# Fitting a nanobody to an ArnR1-like winged helix domain

The target is an ArnR1-like winged helix-turn-helix domain-containing protein, or one domain of it: MFRKISMSQRRSNIEIVAEILRIAKKGAKKTRIVYGANLNFKMLGEYLAKLEKAGLVVRSQNNGGLIKTTEKGKEYLQQFYGLKKFGVA

The starting binder is a nanobody of 122 residues: EVQLVESGGGVVQPGRSLRLSCAASGFTISEYFMHWVRQAPGKGLEWIGNIVSSTLINYNPSLKSLVTISRDDSTNTLYLQMNSLRAEDTAIYYCARGGTYSSSGGRFFSYWGKGTLVTVSS

Predicted starting complex, target first:
């Protein structure tokens, strides 16, 4: 069984990404994601750039840039839940 | 047919570095979450990390300073760089393709290779 060792009480990148993807599953504005994932706009901007490049989110043109989790992003969530059961996240 | 073949293992002295390779065939590695996992003698599986994209790579926090995961999409190959090896790093190292809930029924890894043995011994 894996043992998680944290250098601080901060969330890991995999946890933060999973929170963003979960909130954005049906589309969310940046403000909802910031508050829901306990981030700031600068941090969210940095994460969103990586997630868009990886194909995990897209921006909805119909609603002025709503952030929406892609099918690949939903697969990331499934992998994250598997890692939690495996004792890593 | 999906195949994963690990290579680069062997006997190394403590303190040395080693790079493992995982050649994938039957699928495009950039379309899946690729993982490294190891199993020390008499122990359970230990997740090392995964790569989602060239800029989104996750590591087991206990191993973060010792390993680097990368991939080469043009050769469909996954890599694990290990540094400052210790006797406790002796294990069979596997690469694995992540599964989905719909295909795995709760299993985390849907495909993995036969592994490559790394022995760290003076």
């Amino acid at each position: 069984m894996f043992r998680k060792i944290s250098m601080s009480q901060r969330r890991s990148n995999i946890e933060i990404v999973a929170e963003i993807l979960r909130i954005a599953k049906k589309g969310a504005k940046k403000t909802r994601i910031v508050y829901g994932a306990n981030l700031n706009f600068k941090m969210l901007g940095e994460y969103l750039a990586k997630l868009e490049k990886a194909g995990l989110v897209v921006r909805s043109q119909n609603n002025g840039g709503l952030i929406k989790t892609t099918e690949k992003g939903k697969e990331y969530l499934q992998q994250f839940y598997g890692l939690k059961k495996f004792g890593v996240a | 047919e999906v195949q994963l073949v690990e290579s680069g293992g062997g006997v190394v002295q403590p303190g040395r570095s080693l790079r493992l390779s995982c050649a994938a065939s039957g699928f495009t590695i950039s379309e899946y979450f690729m993982h490294w996992v190891r199993q020390a003698p008499g122990k359970g599986l230990e997740w090392i990390g995964n790569i989602v994209s060239s800029t989104l790579i996750n590591y087991n926090p206990s191993l973060k300073s010792l390993v680097t995961i990368s991939r080469d999409d043009s050769t469909n190959t996954l890599y694990l760089q290990m540094n400052s090896l210790r006797a406790e790093d002796t294990a069979i190292y596997y690469c694995a393709r992540g599964g989905t809930y719909s295909s795995s029924g709760g299993r985390f890894f849907s495909y993995w290779g036969k592994g490559t043995l790394v022995t760290v011994s003076s």

The site is mostly helical. Target residues Ile14, Val17, Leu51 and Ala54 offer hydrophobic surface, as does Leu56 in a loop. A later helical stretch runs from charged Lys72 and Glu75, through Tyr76 and Gln79, to nonpolar Gly82, Leu83 and Phe86.

Every structure and outcome here is a computed prediction that has not been checked by experiment. Residues are numbered sequentially along each chain, without an antibody numbering scheme. Each mutant is built from, and compared with, the best design so far, called the parent sequence.

## The three CDR loops

The starting nanobody has no reliable modelled position on the target, so its binding loops, the CDRs, have no contacts to describe. L56M replaces a branched leucine in CDR2 with flexible methionine. What's the verdict on this edit? Unfavourable, with weaker predicted binding. The mutant cannot be placed reliably either, which leaves the cause unclear.

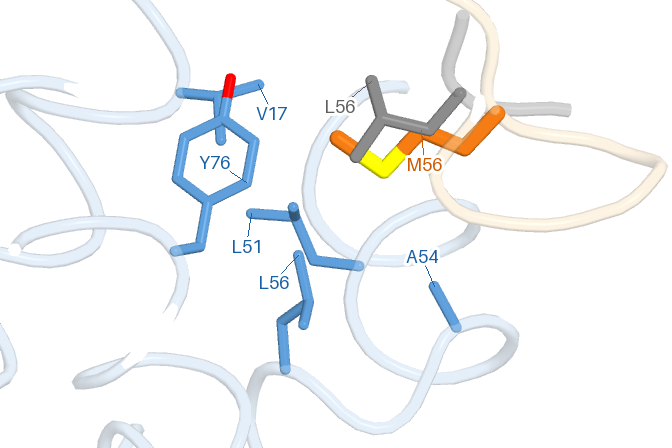
L56M is shown with the old side chain in gray, the new one in orange, and target Val17, Leu51, Ala54, Leu56 and Tyr76 in blue. Throughout, dashed lines are the polar contacts of just the one model drawn; the text follows the consensus of the predictions, so the two can differ.

Y101H trades a CDR3 tyrosine for the smaller ring of histidine. What consequence does this have for binding? It is predicted to become weaker. The complex remains too uncertain to supply a reason, and the binder keeps Tyr101.

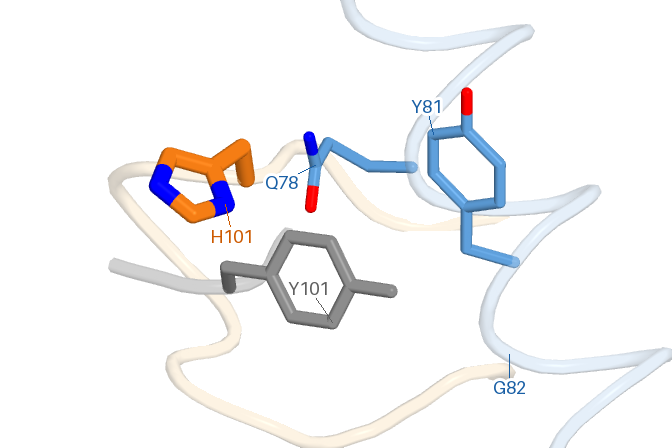
Y101H is shown with target Gln78, Tyr81 and Gly82.

V52W puts tryptophan in place of a compact CDR2 valine. What does that do to affinity? It lowers the predicted affinity. A large ring can bury plenty of surface when it has somewhere to fit, but no dependable binding arrangement emerges, and the edit is dropped.

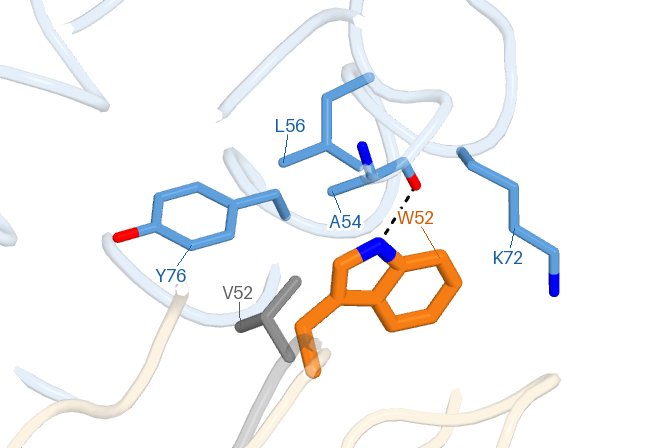
V52W is shown with target Ala54, Leu56, Lys72 and Tyr76.

S54W introduces tryptophan two positions along, replacing a small, polar serine. What verdict would you give it? Unfavourable: computed binding goes down. With the docking still unresolved, there are no contacts to explain the loss.

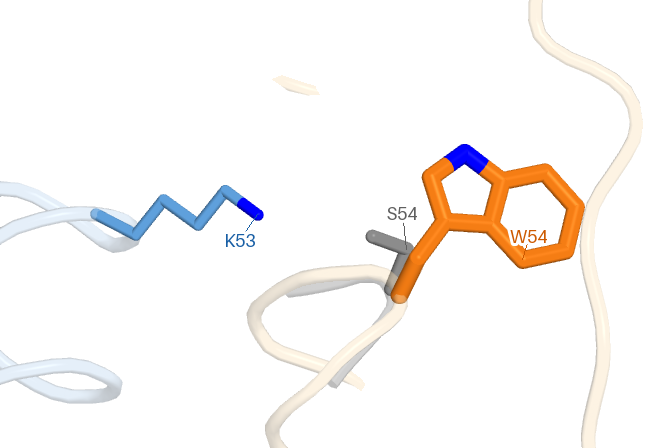
S54W is shown with target Lys53.

F33L+S53M exchanges a CDR1 phenylalanine for leucine and a CDR2 serine for methionine. Does the pair do anything to binding at all? Yes, it weakens predicted binding. This mutant also lacks a settled position, and the two edits cannot be judged separately. The starting design remains the parent sequence.

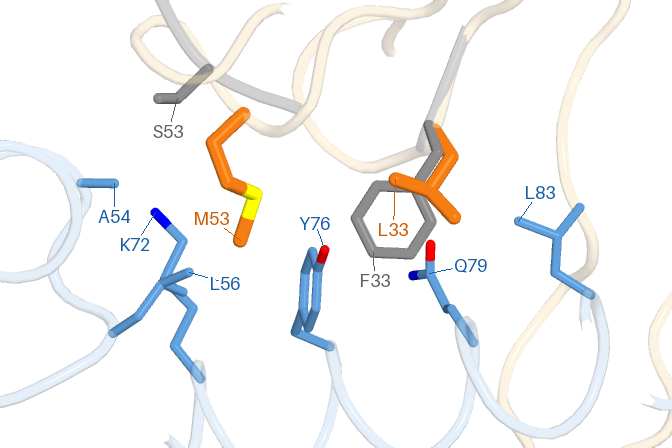
F33L+S53M is shown with target Ala54, Leu56, Lys72, Tyr76, Gln79 and Leu83, with the old binder laid onto the new pose.

## The far end of CDR3, and CDR2

F108L changes a CDR3 phenylalanine, which has no established partners, to leucine. What's the verdict? Favourable: predicted binding improves, and this mutant becomes the parent sequence.

The nanobody now docks in a well-defined way, with its Leu108 resting against target Gln79, Gly82, Leu83 and Phe86. A glycine in a helix leaves a shallow hollow among its larger neighbours. Leucine plausibly fits the hollow at target Gly82 better than a broad, rigid ring does.

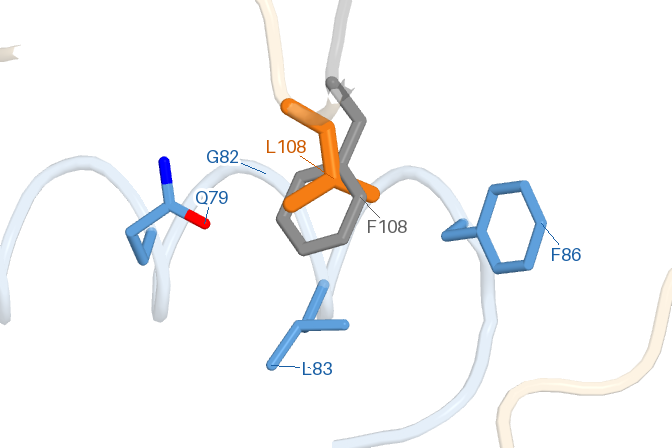
F108L is shown with target Gln79, Gly82, Leu83 and Phe86.

S103G+F109W alters two more CDR3 residues: Ser103, which makes no lasting contact with the target, and Phe109, which lies against target Phe86. What consequence does the pair have? Binding becomes stronger in the model, and both edits are carried forward.

Binder Gly103 has no regular partner either, while Trp109 keeps the contact with target Phe86. Elsewhere, binder Asn58 gains packing against target Tyr76, and binder Leu108 loses touch with target Phe86. The larger ring may cover its partner better, or glycine may let the loop relax. This mutant alone cannot say which matters.

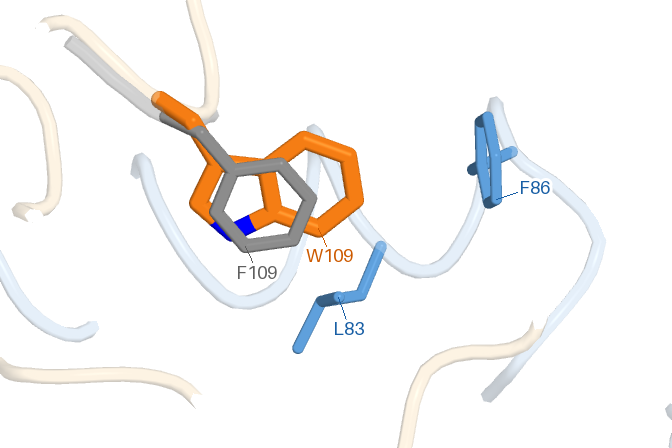
F109W is shown with target Leu83 and Phe86.

S53G removes the side chain of binder Ser53, which sits against target Ala54. What does this do to affinity? It lowers the predicted affinity sharply, and the binder no longer holds a definite position. Glycine gives up a small contact and frees the backbone, so it may leave CDR2 too loose to present its other side chains. Serine stays.

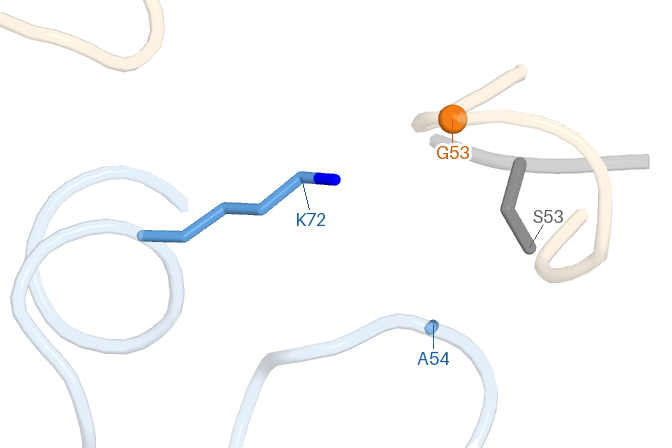
S53G is shown with target Ala54 and Lys72.

L108Y puts tyrosine where the binder's leucine nestles among target Gln79, Gly82 and Leu83 and makes a backbone hydrogen bond to that glutamine. What verdict would you give it? Very unfavourable: computed binding falls a long way, and the docking becomes uncertain. Phenylalanine also fares worse than leucine here, which suggests that an aromatic ring is the wrong size or shape for this spot.

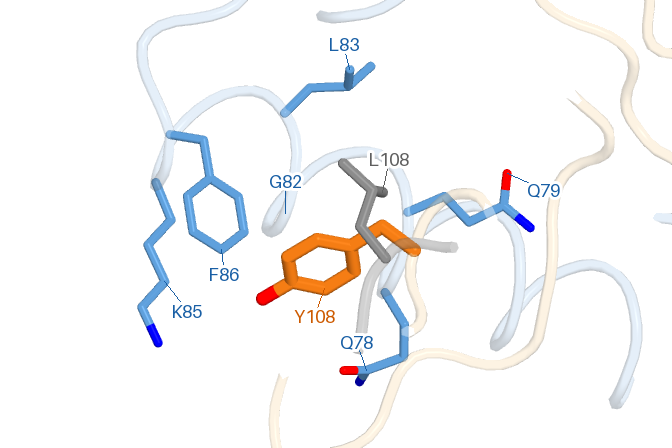
L108Y is shown with target Gln78, Gln79, Gly82, Leu83, Lys85 and Phe86.

L56V+L108N shortens binder Leu56, which touches the target's own Leu56, and puts asparagine in place of the leucine beside target Gly82 and Leu83. Does this do anything to binding? Yes, it greatly weakens predicted binding, leaving no trustworthy arrangement of the two proteins.

Asparagine is close to leucine in size, but burying its amide against nonpolar surface is costly. Valine, meanwhile, may fall short of its partner. Either edit could be responsible, and neither is kept.

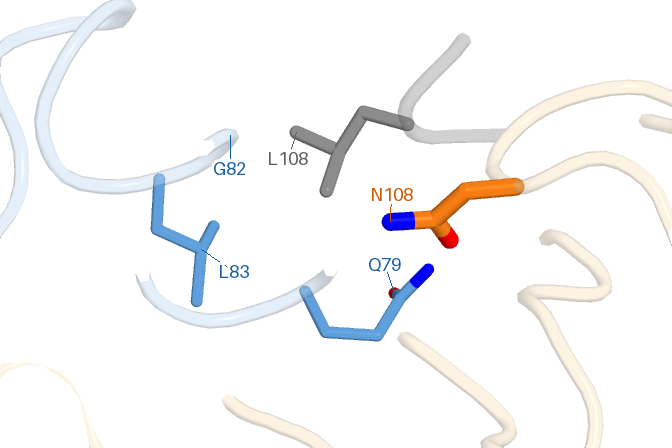
L108N is shown with target Gln79, Gly82 and Leu83, with the mutant laid onto the earlier design's pose.

W109I replaces the binder tryptophan that leans on target Phe86 with isoleucine. What's the verdict on this one? Strongly unfavourable, with much weaker predicted binding and no clear docking. Isoleucine is thoroughly hydrophobic, so that property alone seems insufficient. The position probably needs the reach and flat face of a ring.

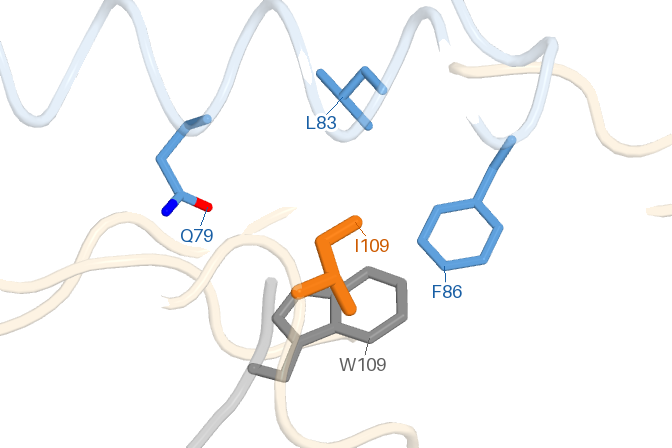
W109I is shown with target Gln79, Leu83 and Phe86.

## The patches around target Leu56 and Phe86

L56F brings phenylalanine to the CDR2 position where leucine touches only target Leu56. What consequence does it have for binding? Predicted binding becomes stronger, and the edit joins F108L, S103G and F109W in the parent sequence.

Binder Phe56 spreads across target Val17, Leu51, Ala54, Leu56 and Tyr76. This wider hydrophobic coverage apparently outweighs the loss of a hydrogen bond between binder Asn58 and target Tyr76. Methionine lacks such a broad face, although it was tried before the binder had a defined position, so the comparison is loose.

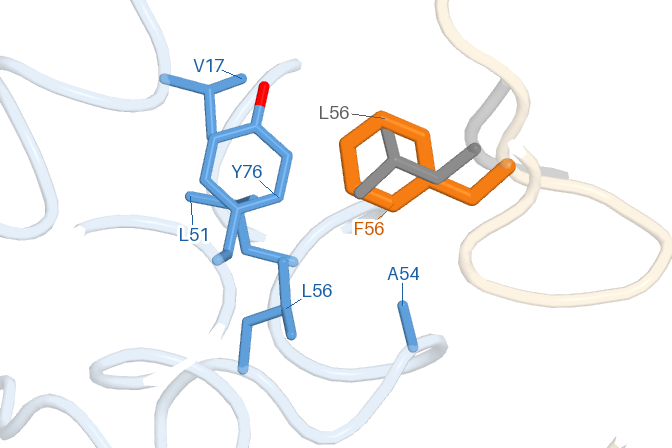
L56F is shown with target Val17, Leu51, Ala54, Leu56 and Tyr76.

W109F returns the binder residue facing target Phe86 to its original phenylalanine, leaving binder Gly103 in place. What does it do to affinity? It lowers the modelled affinity, so tryptophan stays.

The smaller ring still meets target Phe86, and binder Trp47 gains a contact with target Ile14. However, binder Val52 loses both its packing against target Leu56 and its backbone hydrogen bond to target Lys72. The backbone bond from binder Gly99 to target Gln79 goes too. Tryptophan may therefore help seat the whole nanobody, and this reversal supports a role for F109W in the earlier paired gain.

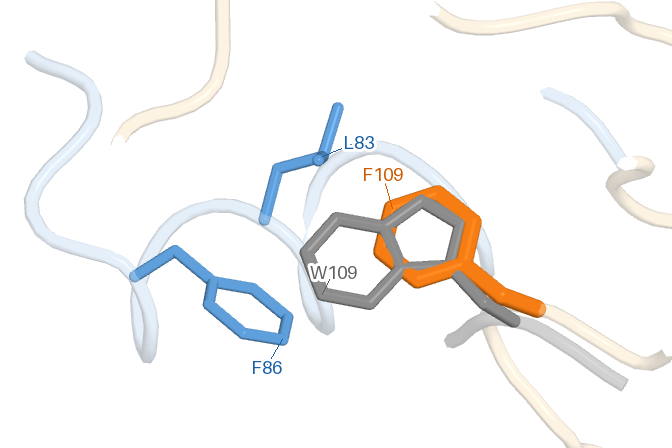
W109F is shown with target Leu83 and Phe86.

W109N swaps the same tryptophan beside target Phe86 for a small amide. What verdict would you give it? Very unfavourable: expected binding drops steeply, and the binder's placement is no longer reliable. Tryptophan leads at this position, phenylalanine retains the docking, and isoleucine and asparagine both lose it. That order points to a need for a large aromatic surface.

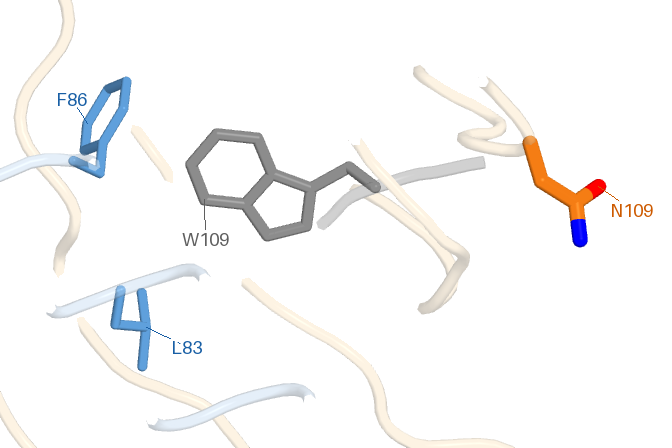
W109N is shown with target Leu83 and Phe86, with the mutant laid onto the earlier design's pose.

## Along the target helix from Lys72 to Phe86

F33W+G98S enlarges two binder residues. Phe33 in CDR1 lies across target Lys72, Glu75, Tyr76 and Gln79, while Gly98 in CDR3 only grazes target Gln79. Does the pair do anything to binding? Yes, it weakens predicted binding severely, and the complex loses its defined geometry.

Tryptophan could overcrowd a spot that phenylalanine already fills, or serine could disturb the base of CDR3. The effects cannot be separated, and both edits are discarded.

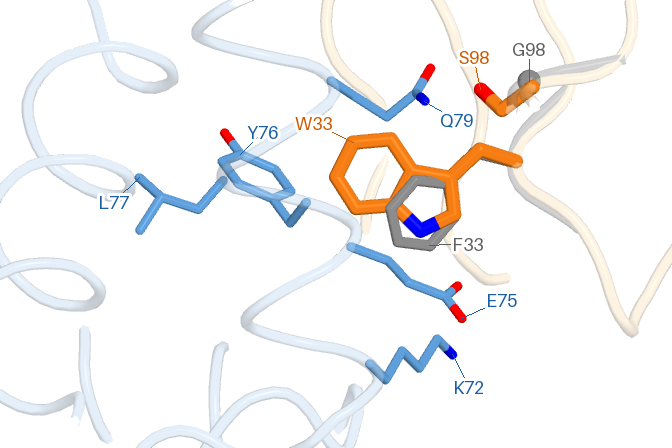
F33W+G98S is shown with target Lys72, Glu75, Tyr76, Leu77 and Gln79, with the mutant laid onto the earlier design's pose.

T100S takes a methyl group off a CDR3 residue that just brushes target Glu75. What's the verdict? Favourable: computed binding improves, making this the new parent sequence.

Binder Ser100 is as marginal a contact as the threonine, and the changes appear elsewhere. Binder Trp47 meets target Ile14, and binder Asn58 regains its hydrogen bond to target Tyr76. Binder Tyr101 shifts from target Lys74 and Glu75 to Lys72, which binder Phe33 no longer touches. The benefit is probably indirect, perhaps because removing threonine's branch lets the loop settle differently.

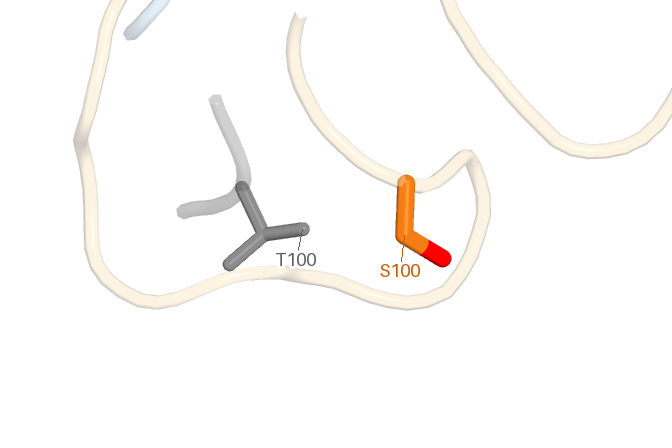
T100S is shown with the old binder laid onto the new pose and no target residue close enough to draw.

L108Y+W109F edits two neighbours together. Binder Leu108 contacts target Gln79, Gly82 and Leu83, and binder Trp109 now rests on both target Leu83 and Phe86. What consequence does the combination have? Predicted binding becomes far weaker, with no dependable docking. Each edit is unfavourable alone in an earlier parent sequence, and shrinking one side chain apparently does not make room for enlarging the other. The parent sequence stands.

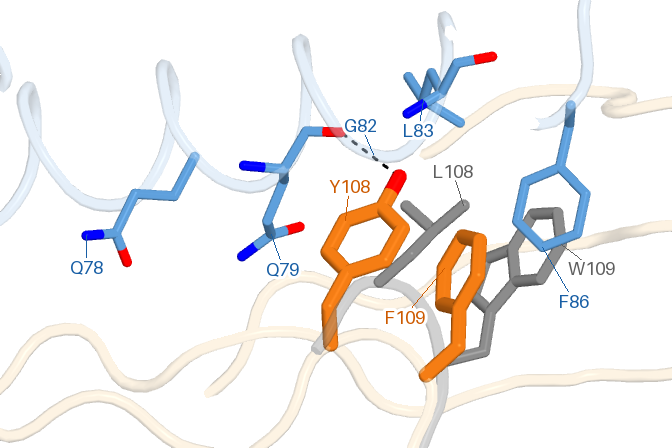
L108Y+W109F is shown with target Gln78, Gln79, Gly82, Leu83 and Phe86.

## The whole interface

The best design overall carries L56F+T100S+S103G+F108L+F109W: EVQLVESGGGVVQPGRSLRLSCAASGFTISEYFMHWVRQAPGKGLEWIGNIVSSTFINYNPSLKSLVTISRDDSTNTLYLQMNSLRAEDTAIYYCARGGSYSGSGGRLWSYWGKGTLVTVSS

It is predicted to bind far better than the starting nanobody, and its interface is modelled with confidence.

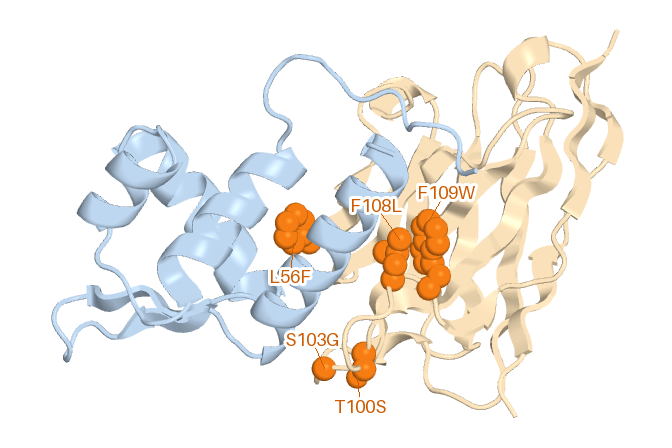
The final complex is shown with the target in pale blue, the binder in pale orange, and the side chains that differ from the start as orange spheres.

The predictions favour a binder that covers two hydrophobic patches with side chains of the appropriate shape. The patch around target Val17, Leu51, Ala54 and Leu56 suits phenylalanine at binder position 56, supported by Val52 and Ser53. The patch at target Gly82, Leu83 and Phe86 suits leucine at binder position 108 and tryptophan at 109. The nanobody's framework contributes as well, with Leu45 against target Phe86 and Trp47 against target Ile14 and Leu83.

Between the patches, the favoured design lays its Phe33 along the helix and supplies hydrogen bonds. Target Gln79 bonds to binder His35 and to the backbone of binder Gly99 and Leu108. Target Tyr76 pairs with binder Asn58, target Glu75 with binder Ser104, and target Lys72 with the backbone of binder Val52 and Tyr101. Serine is preferred to threonine at binder position 100, while the contribution of binder Gly103 is never isolated.

In the binder, the predictions argue against an aromatic ring at 108, a smaller or nonaromatic residue at 109, and glycine at 53. Asparagine at 108, valine at 56 and replacements for Phe33 or Gly98 are also suspect, though they appear only in paired edits. Added bulk is favoured where the target seems to offer a broad surface, opposite binder positions 56 and 109, while the hollow at target Gly82 is best served by a compact, branched leucine.